# Nanobody mutations against bacterial ribonuclease H

The target is a bacterial ribonuclease H, an enzyme that cleaves the RNA strand of RNA-DNA hybrids. The nanobody's site is a mostly helical surface where leucine, valine and alanine side chains lie beside charged residues.

Target sequence: MKSVKLFSDGSCLGNPGAGGWAYILQYGDAIKKASGAEAMTTNNQMELTAAIMGLSALKQPCRVELFTDSEYVVKAISSWLAKWVATDFKGKKNADLWRRYLAAAAPHEIKASWVKGHAGHPQNEECDAMARAAAEAIKG

Starting nanobody: QLQLVESGGGLVQAGGSMRLSCAASRNIYKYFMGWHRQAPGKQRELVAKIVNRITDYADSVKGRFTISRDNTKNTVYLQMNSLKVEDTAVYYCAADHLVDKGDYWGQGTQVTVSS

Modelled complex:
């Protein structure tokens, strides 16, 4: 099973408002980057979408270390999601996105790591720039 | 589409153990997998469910039953320990797709716990 690093970031110009997501996948010297935008979204939705899109780009089961500055994403993956699954997401925001996360994550082993701002990971700084650029491009 | 076949049911004495298996015709990564049971004259109830590495159990079976899966064999298991007469039921394997609409059910396997 390959070990990969996934860096992700989401940005929203209002909350709600125009938003962008971005990821960088890294396996040794191999790098894949992507970004996208949504016209009406939230910070948490873009942070989660970035992780979903990065995981969905993997073509085989991997051991994934996910780096994000989203405490929402890290705490959900590390702890809250088990409780939300038990209650079938009753009363929880973003249930459909979390179901998409579960589908994208299913073949992989995932460890989520919280990144203080962008300290120590220039890839997260790059993800922030890509997500912001995507959000600005869609802003009318 | 997805086919589910249960096995492992039968007669067991109270206090005993039994393991149920559910063989799926395709990989099960994108599904909530679960075991349900229906005793005579009662509604079908969820016993245990598993998605990715997350499990959940009905209160009546916590600490006695364990759900697990082997993705390389496309199989879900229910290990049942410390069985009670009230665990007597037909046990069904179920799969609910995470994203798309659709659920799939096995034909069921009888578990009978004698005192």
């Amino acid at each position: 099973m390959k070990s990969v690093k996934l860096f992700s970031d989401g940005s929203c110009l209002g909350n709600p408002g125009a938003g962008g997501w971005a990821y960088i996948l890294q396996y040794g010297d191999a790098i894949k980057k992507a970004s996208g935008a949504e016209a009406m979204t939230t910070n948490n939705q873009m942070e989660l979408t970035a992780a979903i899109m990065g995981l969905s780009a993997l073509k085989q089961p991997c051991r994934v270390e996910l780096f994000t500055d989203s405490e929402y994403v890290v705490k959900a993956i590390s702890s809250w999601l088990a409780k939300w699954v038990a209650t079938d997401f009753k009363g929880k925001k973003n249930a459909d996105l979390w179901r998409r996360y579960l589908a994208a994550a299913a073949p992989h082993e995932i460890k989520a790591s919280w990144v203080k701002g962008h300290a120590g990971h220039p890839q997260n700084e790059e993800c922030d720039a890509m997500a912001r650029a995507a959000a600005e491009a869609i802003k009318g | 589409q997805l086919q589910l076949v249960e096995s492992g049911g039968g007669l067991v004495q109270a206090g005993g153990s039994m393991r149920l298996s559910c063989a799926a015709s395709r990989n099960i990564y994108k599904y909530f997998m679960g075991w349900h049971r229906q005793a005579p004259g009662k509604q079908r109830e969820l016993v245990a469910k598993i998605v990715n590495r997350i499990t959940d159990y009905a209160d009546s079976v916590k600490g006695r039953f364990t759900i697990s899966r082997d993705n390389t064999k496309n199989t879900v298991y229910l290990q049942m320990n410390s069985l009670k007469v009230e665990d007597t039921a037909v046990y069904y394997c179920a799969a609910d797709h995470l994203v798309d609409k659709g659920d799939y059910w096995g034909q069921g396997t009888q578990v009978t716990v004698s005192s």

All structures and outcomes here are computed, with each change in binding judged from a predicted interface and never measured at the bench. Each mutant is made from the parent, meaning the best design so far, and is ranked against it.

## p.Tyr29Pro

The CDR1 mutation p.Tyr29Pro is predicted to impair binding severely. In the parent, Tyr29 rests against target Ala106 and Pro107, whereas the mutant cannot be placed reliably on the target. Proline removes the aromatic ring and restricts the backbone, either of which could unsettle the loop.

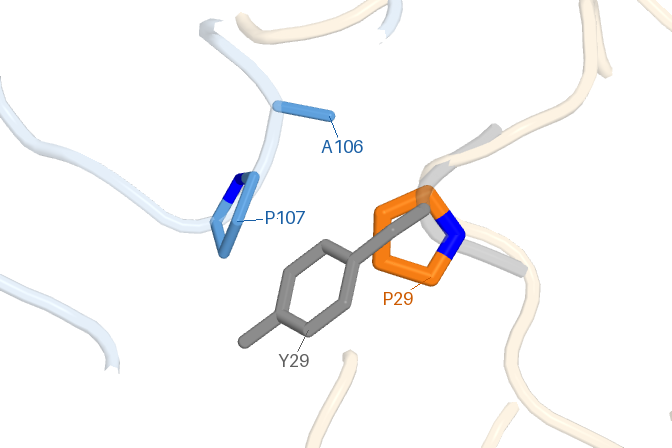
p.Tyr29Pro is overlaid on the parent's pose, with the old side chain gray, the new one orange, and target Ala106 and Pro107 blue. Dashes in these pictures mark polar contacts in a single prediction; the discussion ignores those that don't recur across predictions.

## p.Asn52Phe and p.Ile54Trp

Together, p.Asn52Phe and p.Ile54Trp are predicted to impair binding greatly. In the parent's CDR2, Asn52 hydrogen-bonds to the backbone of target Leu102 and touches Ala106, while Ile54 covers target Leu81, Ala82 and Val85. The mutant has no dependable binding geometry. The aromatic rings may be too bulky, but their effects cannot be separated.

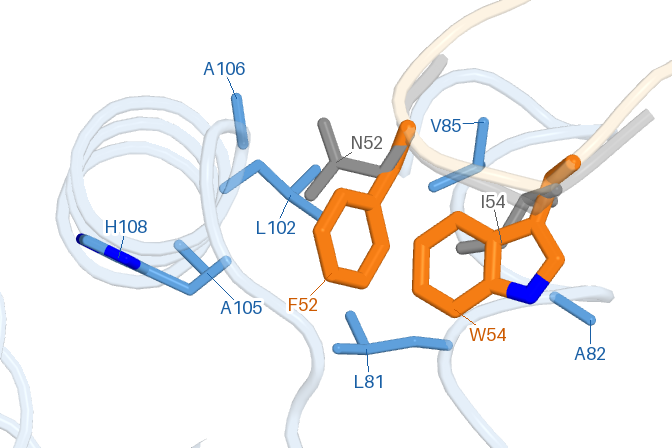
p.Asn52Phe and p.Ile54Trp appear with target residues including Leu81, Val85, Leu102 and Ala106.

## p.Asp56Val

Binding is predicted to improve with p.Asp56Val in CDR2. Aspartate touches only target Ala86, while valine also reaches Val85, and probably suits these nonpolar neighbours better than a carboxylate does. Elsewhere, binder Leu98 gains a backbone hydrogen bond with target Arg99, and binder Lys49 loses contact with Ala86. This mutant becomes the parent.

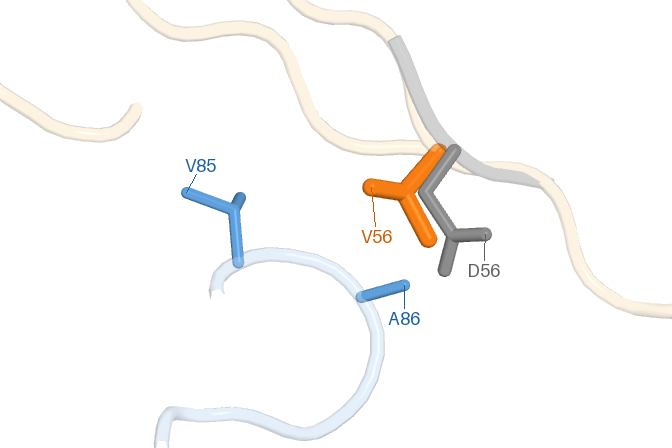
p.Asp56Val is shown beside target Val85 and Ala86.

## p.Val51Ile

The CDR2 mutation p.Val51Ile is predicted to impair binding. Either side chain sits against target Val85 and Leu102, but in the mutant, target Arg99 loses its contact with binder Phe32 and its hydrogen bond with binder Leu98. The extra carbon may crowd an already filled space and displace its neighbours.

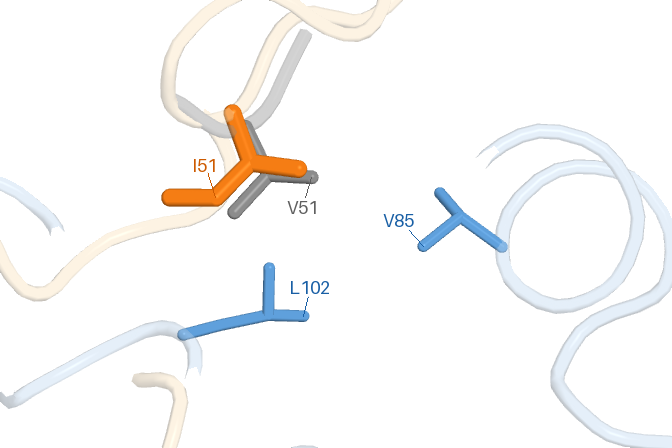
p.Val51Ile is drawn with target Val85 and Leu102.

## p.Tyr29Arg and p.Asn52Phe

Combining p.Tyr29Arg with p.Asn52Phe is predicted to impair binding sharply. Both original residues touch target Ala106, but the mutant's placement is too uncertain to assign contacts. Arginine brings charge to a nonpolar spot, and phenylalanine lacks asparagine's hydrogen-bonding amide, so either could be responsible.

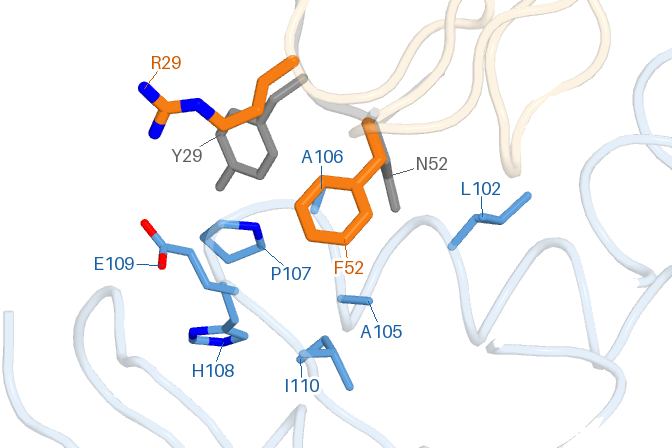
p.Tyr29Arg and p.Asn52Phe appear with target Leu102 and the stretch from Ala105 to Ile110.

## p.Lys101Glu

Reversing a CDR3 charge with p.Lys101Glu is predicted to impair binding. Neither residue holds a persistent target contact in this comparison, yet the salt bridge from binder Asp96 to target Arg99 disappears. Another negative charge may disturb this already acidic loop.

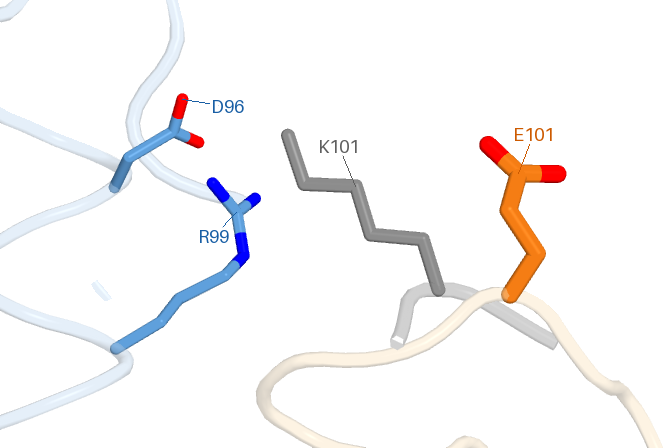
p.Lys101Glu is shown with the target's Asp96 and Arg99.

## p.Asp96Glu

In the binder's CDR3, p.Asp96Glu is predicted to improve binding. Both acids form a salt bridge with target Arg99, so the contacts alone do not explain the gain. Glutamate's extra methylene may let it reach the arginine with less strain. The mutation joins Val56 in the parent.

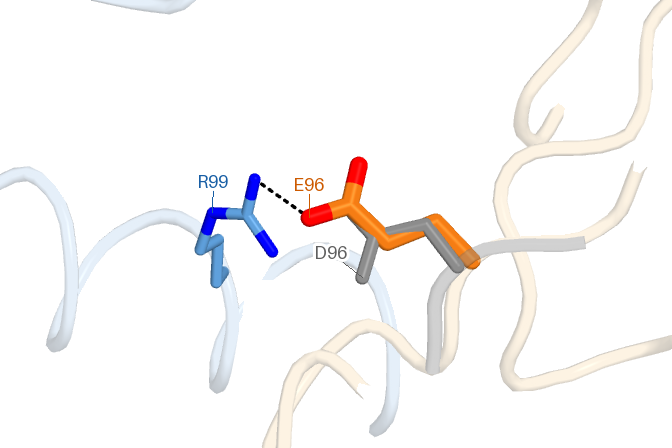
The binder's p.Asp96Glu is drawn beside target Arg99.

## p.Asn52Leu and p.Ile54Glu

The pair p.Asn52Leu and p.Ile54Glu is predicted to impair binding heavily, and no trustworthy arrangement of the complex emerges. Leucine's side chain cannot replace the hydrogen bond to the backbone of target Leu102. Glutamate puts a charge where isoleucine meets the nonpolar target residues Leu81, Ala82 and Val85. Both are plausible causes.

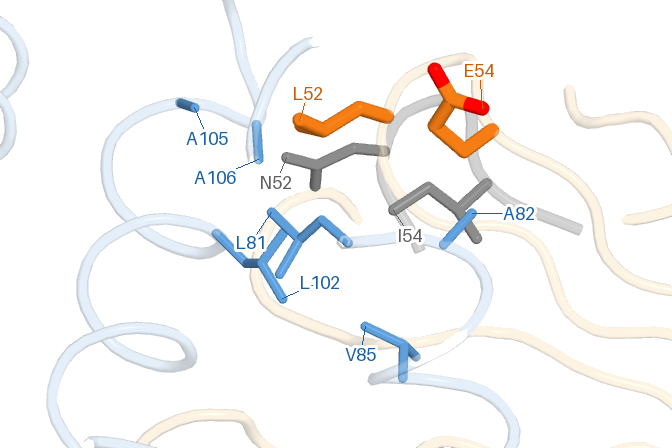
p.Asn52Leu and p.Ile54Glu appear with target residues including Leu81, Ala82, Val85 and Leu102.

## p.Phe32Asp and p.Leu98Met

A large impairment of binding is predicted for p.Phe32Asp with p.Leu98Met. The parent's Phe32 lies against target Val85 and Arg99, and its Leu98 against target Leu102 and Ala103. How the mutant would dock is unclear. Trading an aromatic ring for a short acid is the more drastic change, but methionine may also contribute.

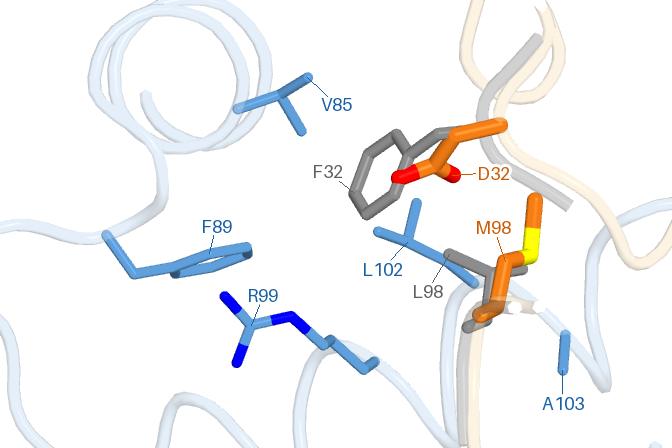
p.Phe32Asp and p.Leu98Met are shown with target Val85, Phe89, Arg99, Leu102 and Ala103.

## p.Val51Met

On its own, p.Val51Met is predicted to impair binding severely. Methionine keeps contact with target Leu102 but leaves Val85 for Ala106. Binder Val56 also loses Val85, and target Arg99 loses its Phe32 contact and Leu98 hydrogen bond. Binder Glu96 comes close to the like-charged target Asp88. Taken with the isoleucine result, this suggests that side chains larger than valine distort the surrounding fit.

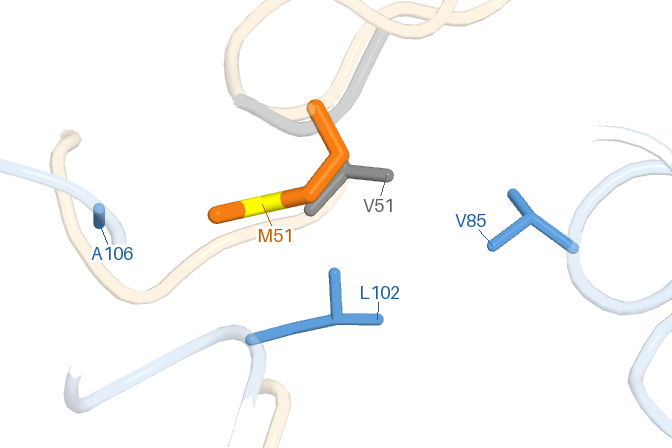
p.Val51Met is drawn with target Val85, Leu102 and Ala106.

## p.Tyr29Trp

Predicted binding is essentially unchanged by p.Tyr29Trp. Tryptophan leans on target Ala106 and Pro107 just as tyrosine does, so the larger ring appears to add nothing useful. The parent keeps tyrosine.

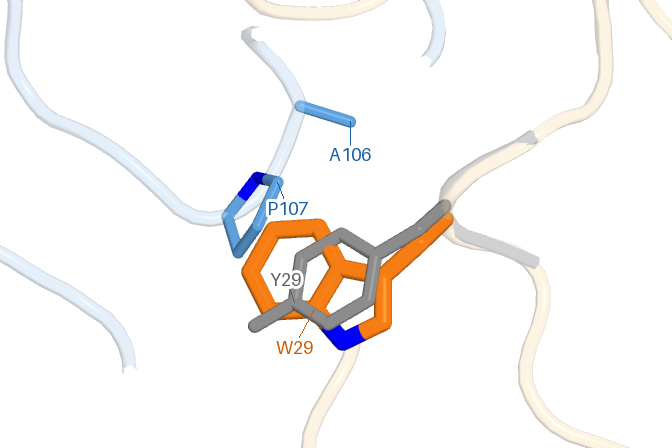
p.Tyr29Trp appears beside target Ala106 and Pro107.

## p.Val99Met

The CDR3 mutation p.Val99Met is predicted to impair binding. Valine only grazes target Arg100 and Ala103, and methionine makes fuller contact with Arg100. However, binder Lys101 loses the salt bridge it forms with target Asp96 in this parent, and no longer lies against the like-charged target Arg99. The lost bridge may outweigh the local gain.

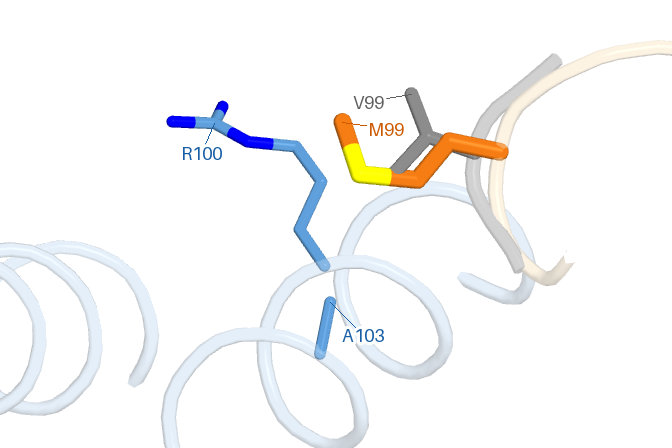
p.Val99Met is shown with target Arg100 and Ala103.

## p.Tyr29Ile and p.Asp100Ser

Made together, p.Tyr29Ile and p.Asp100Ser are predicted to improve binding. Isoleucine preserves the contacts with target Ala106 and Pro107, and neighbouring binder Lys30 now reaches target Ala103. Binder position 100 has no lasting target contact before or after. A smaller residue may let CDR1 settle closer, or removing a charge may help CDR3, but neither mutation is tested alone. Both pass into the parent.

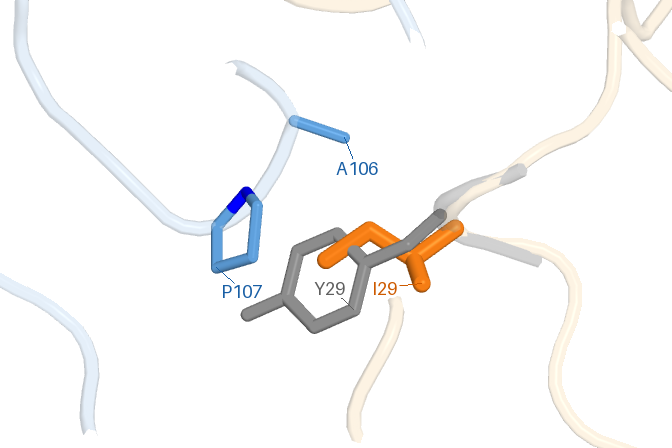
p.Tyr29Ile is drawn beside target Ala106 and Pro107.

## p.Ile54Asn and p.Lys101Asn

Pairing p.Ile54Asn with p.Lys101Asn is predicted to impair binding greatly. Binder Asn54 retains target Ala82 but gives up Leu81 and Val85. Binder Asn101 loses lysine's salt bridge to target Asp96 and its contact with Arg99. The cost could reflect reduced hydrophobic coverage, lost charge pairing, or both.

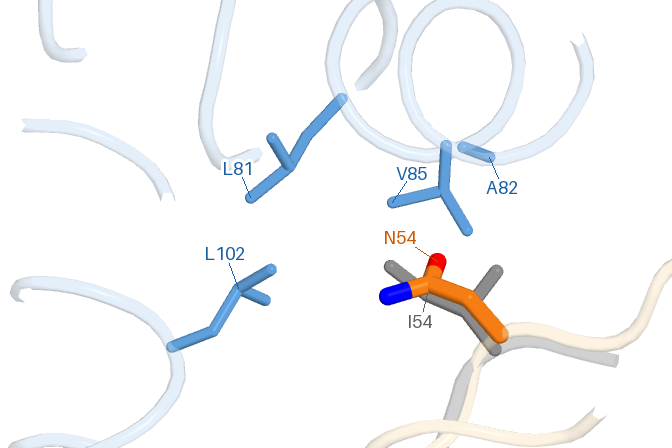
p.Ile54Asn appears with target Leu81, Ala82, Val85 and Leu102.

## p.Asn52Trp and p.Glu96Asp

With p.Asn52Trp and p.Glu96Asp, predicted binding is strongly impaired. Tryptophan still touches target Leu102 and Ala106 and adds Ala105 and Ile110. It exchanges the hydrogen bond to Leu102 for bonds to the target backbone at Ala105 and His108. Binder Asp96 keeps the salt bridge to target Arg99.

These richer contacts do not explain the result. Returning to aspartate undoes an earlier predicted gain, and the bulky ring may carry a further cost.

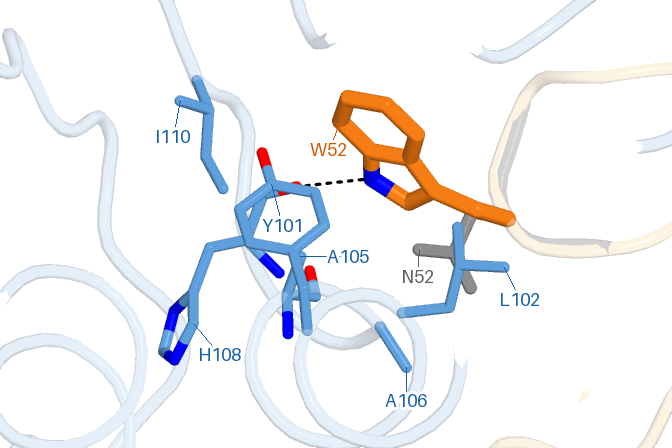
p.Asn52Trp is shown with target residues including Leu102, Ala105, His108 and Ile110.

## p.His97Tyr and p.Leu98Phe

The adjacent mutations p.His97Tyr and p.Leu98Phe are predicted to impair binding severely. Tyrosine, like histidine, only brushes target Arg99. Phenylalanine stays against target Leu102 and Ala103, but the backbone hydrogen bond with Arg99 is lost.

Although binder Phe32 gains contact with target Leu102, binder Lys30, Lys49 and Lys101 stop nestling against target Ala103, Val85 and Arg99, respectively. The added bulk may shift the interface, though neither mutation can be singled out.

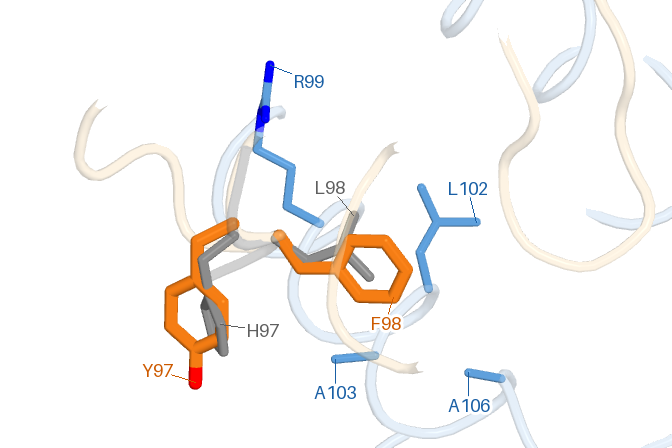
p.His97Tyr and p.Leu98Phe are drawn with target Arg99, Leu102, Ala103 and Ala106.

## Final design: p.Tyr29Ile, p.Asp56Val, p.Asp96Glu and p.Asp100Ser

The highest-ranked design carries these four mutations, which together are predicted to improve binding greatly over the start. Its interface is modelled with confidence.

Final nanobody: QLQLVESGGGLVQAGGSMRLSCAASRNIIKYFMGWHRQAPGKQRELVAKIVNRITVYADSVKGRFTISRDNTKNTVYLQMNSLKVEDTAVYYCAAEHLVSKGDYWGQGTQVTVSS

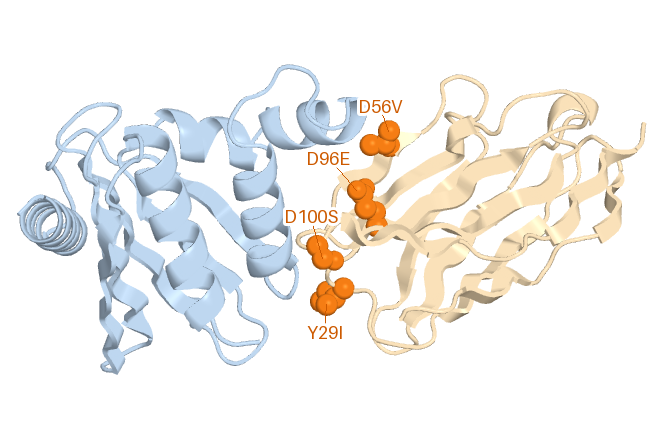
The whole final complex shows the target in pale blue and the binder in pale orange, with side chains that differ from the start as orange spheres.

## What the predictions favor against this target

The predictions favor compact aliphatic side chains over the target's nonpolar surface. Binder Val51, Ile54 and Val56 gather around target Val85, and binder Leu98 covers target Leu102 and Ala103. The ring of binder Phe32 spans target Val85 and Arg99. Binder position 29 is more permissive, accepting tyrosine, tryptophan or isoleucine against target Ala106 and Pro107.

Polar contacts complete the modelled interface. Binder Lys49 and Asn52 hydrogen-bond to the target backbone, and Leu98 makes a backbone hydrogen bond with target Arg99. That arginine also pairs with an acid at binder position 96, preferably glutamate. The binder's positive Lys49, Arg53 and Lys101 meet target Asp88, Glu109 and Asp96, respectively, although Lys49 and Arg53 are never varied.

Single mutants argue against proline at binder position 29, side chains larger than valine at 51, methionine at 99 and glutamate at 101. Double mutants argue, less conclusively, against an acid at 32, large hydrophobic residues at 52, polar or very bulky residues at 54, and replacing Leu98. Overall, the predictions favor a close fit that preserves neighbouring hydrogen bonds and salt bridges over one that simply adds bulk.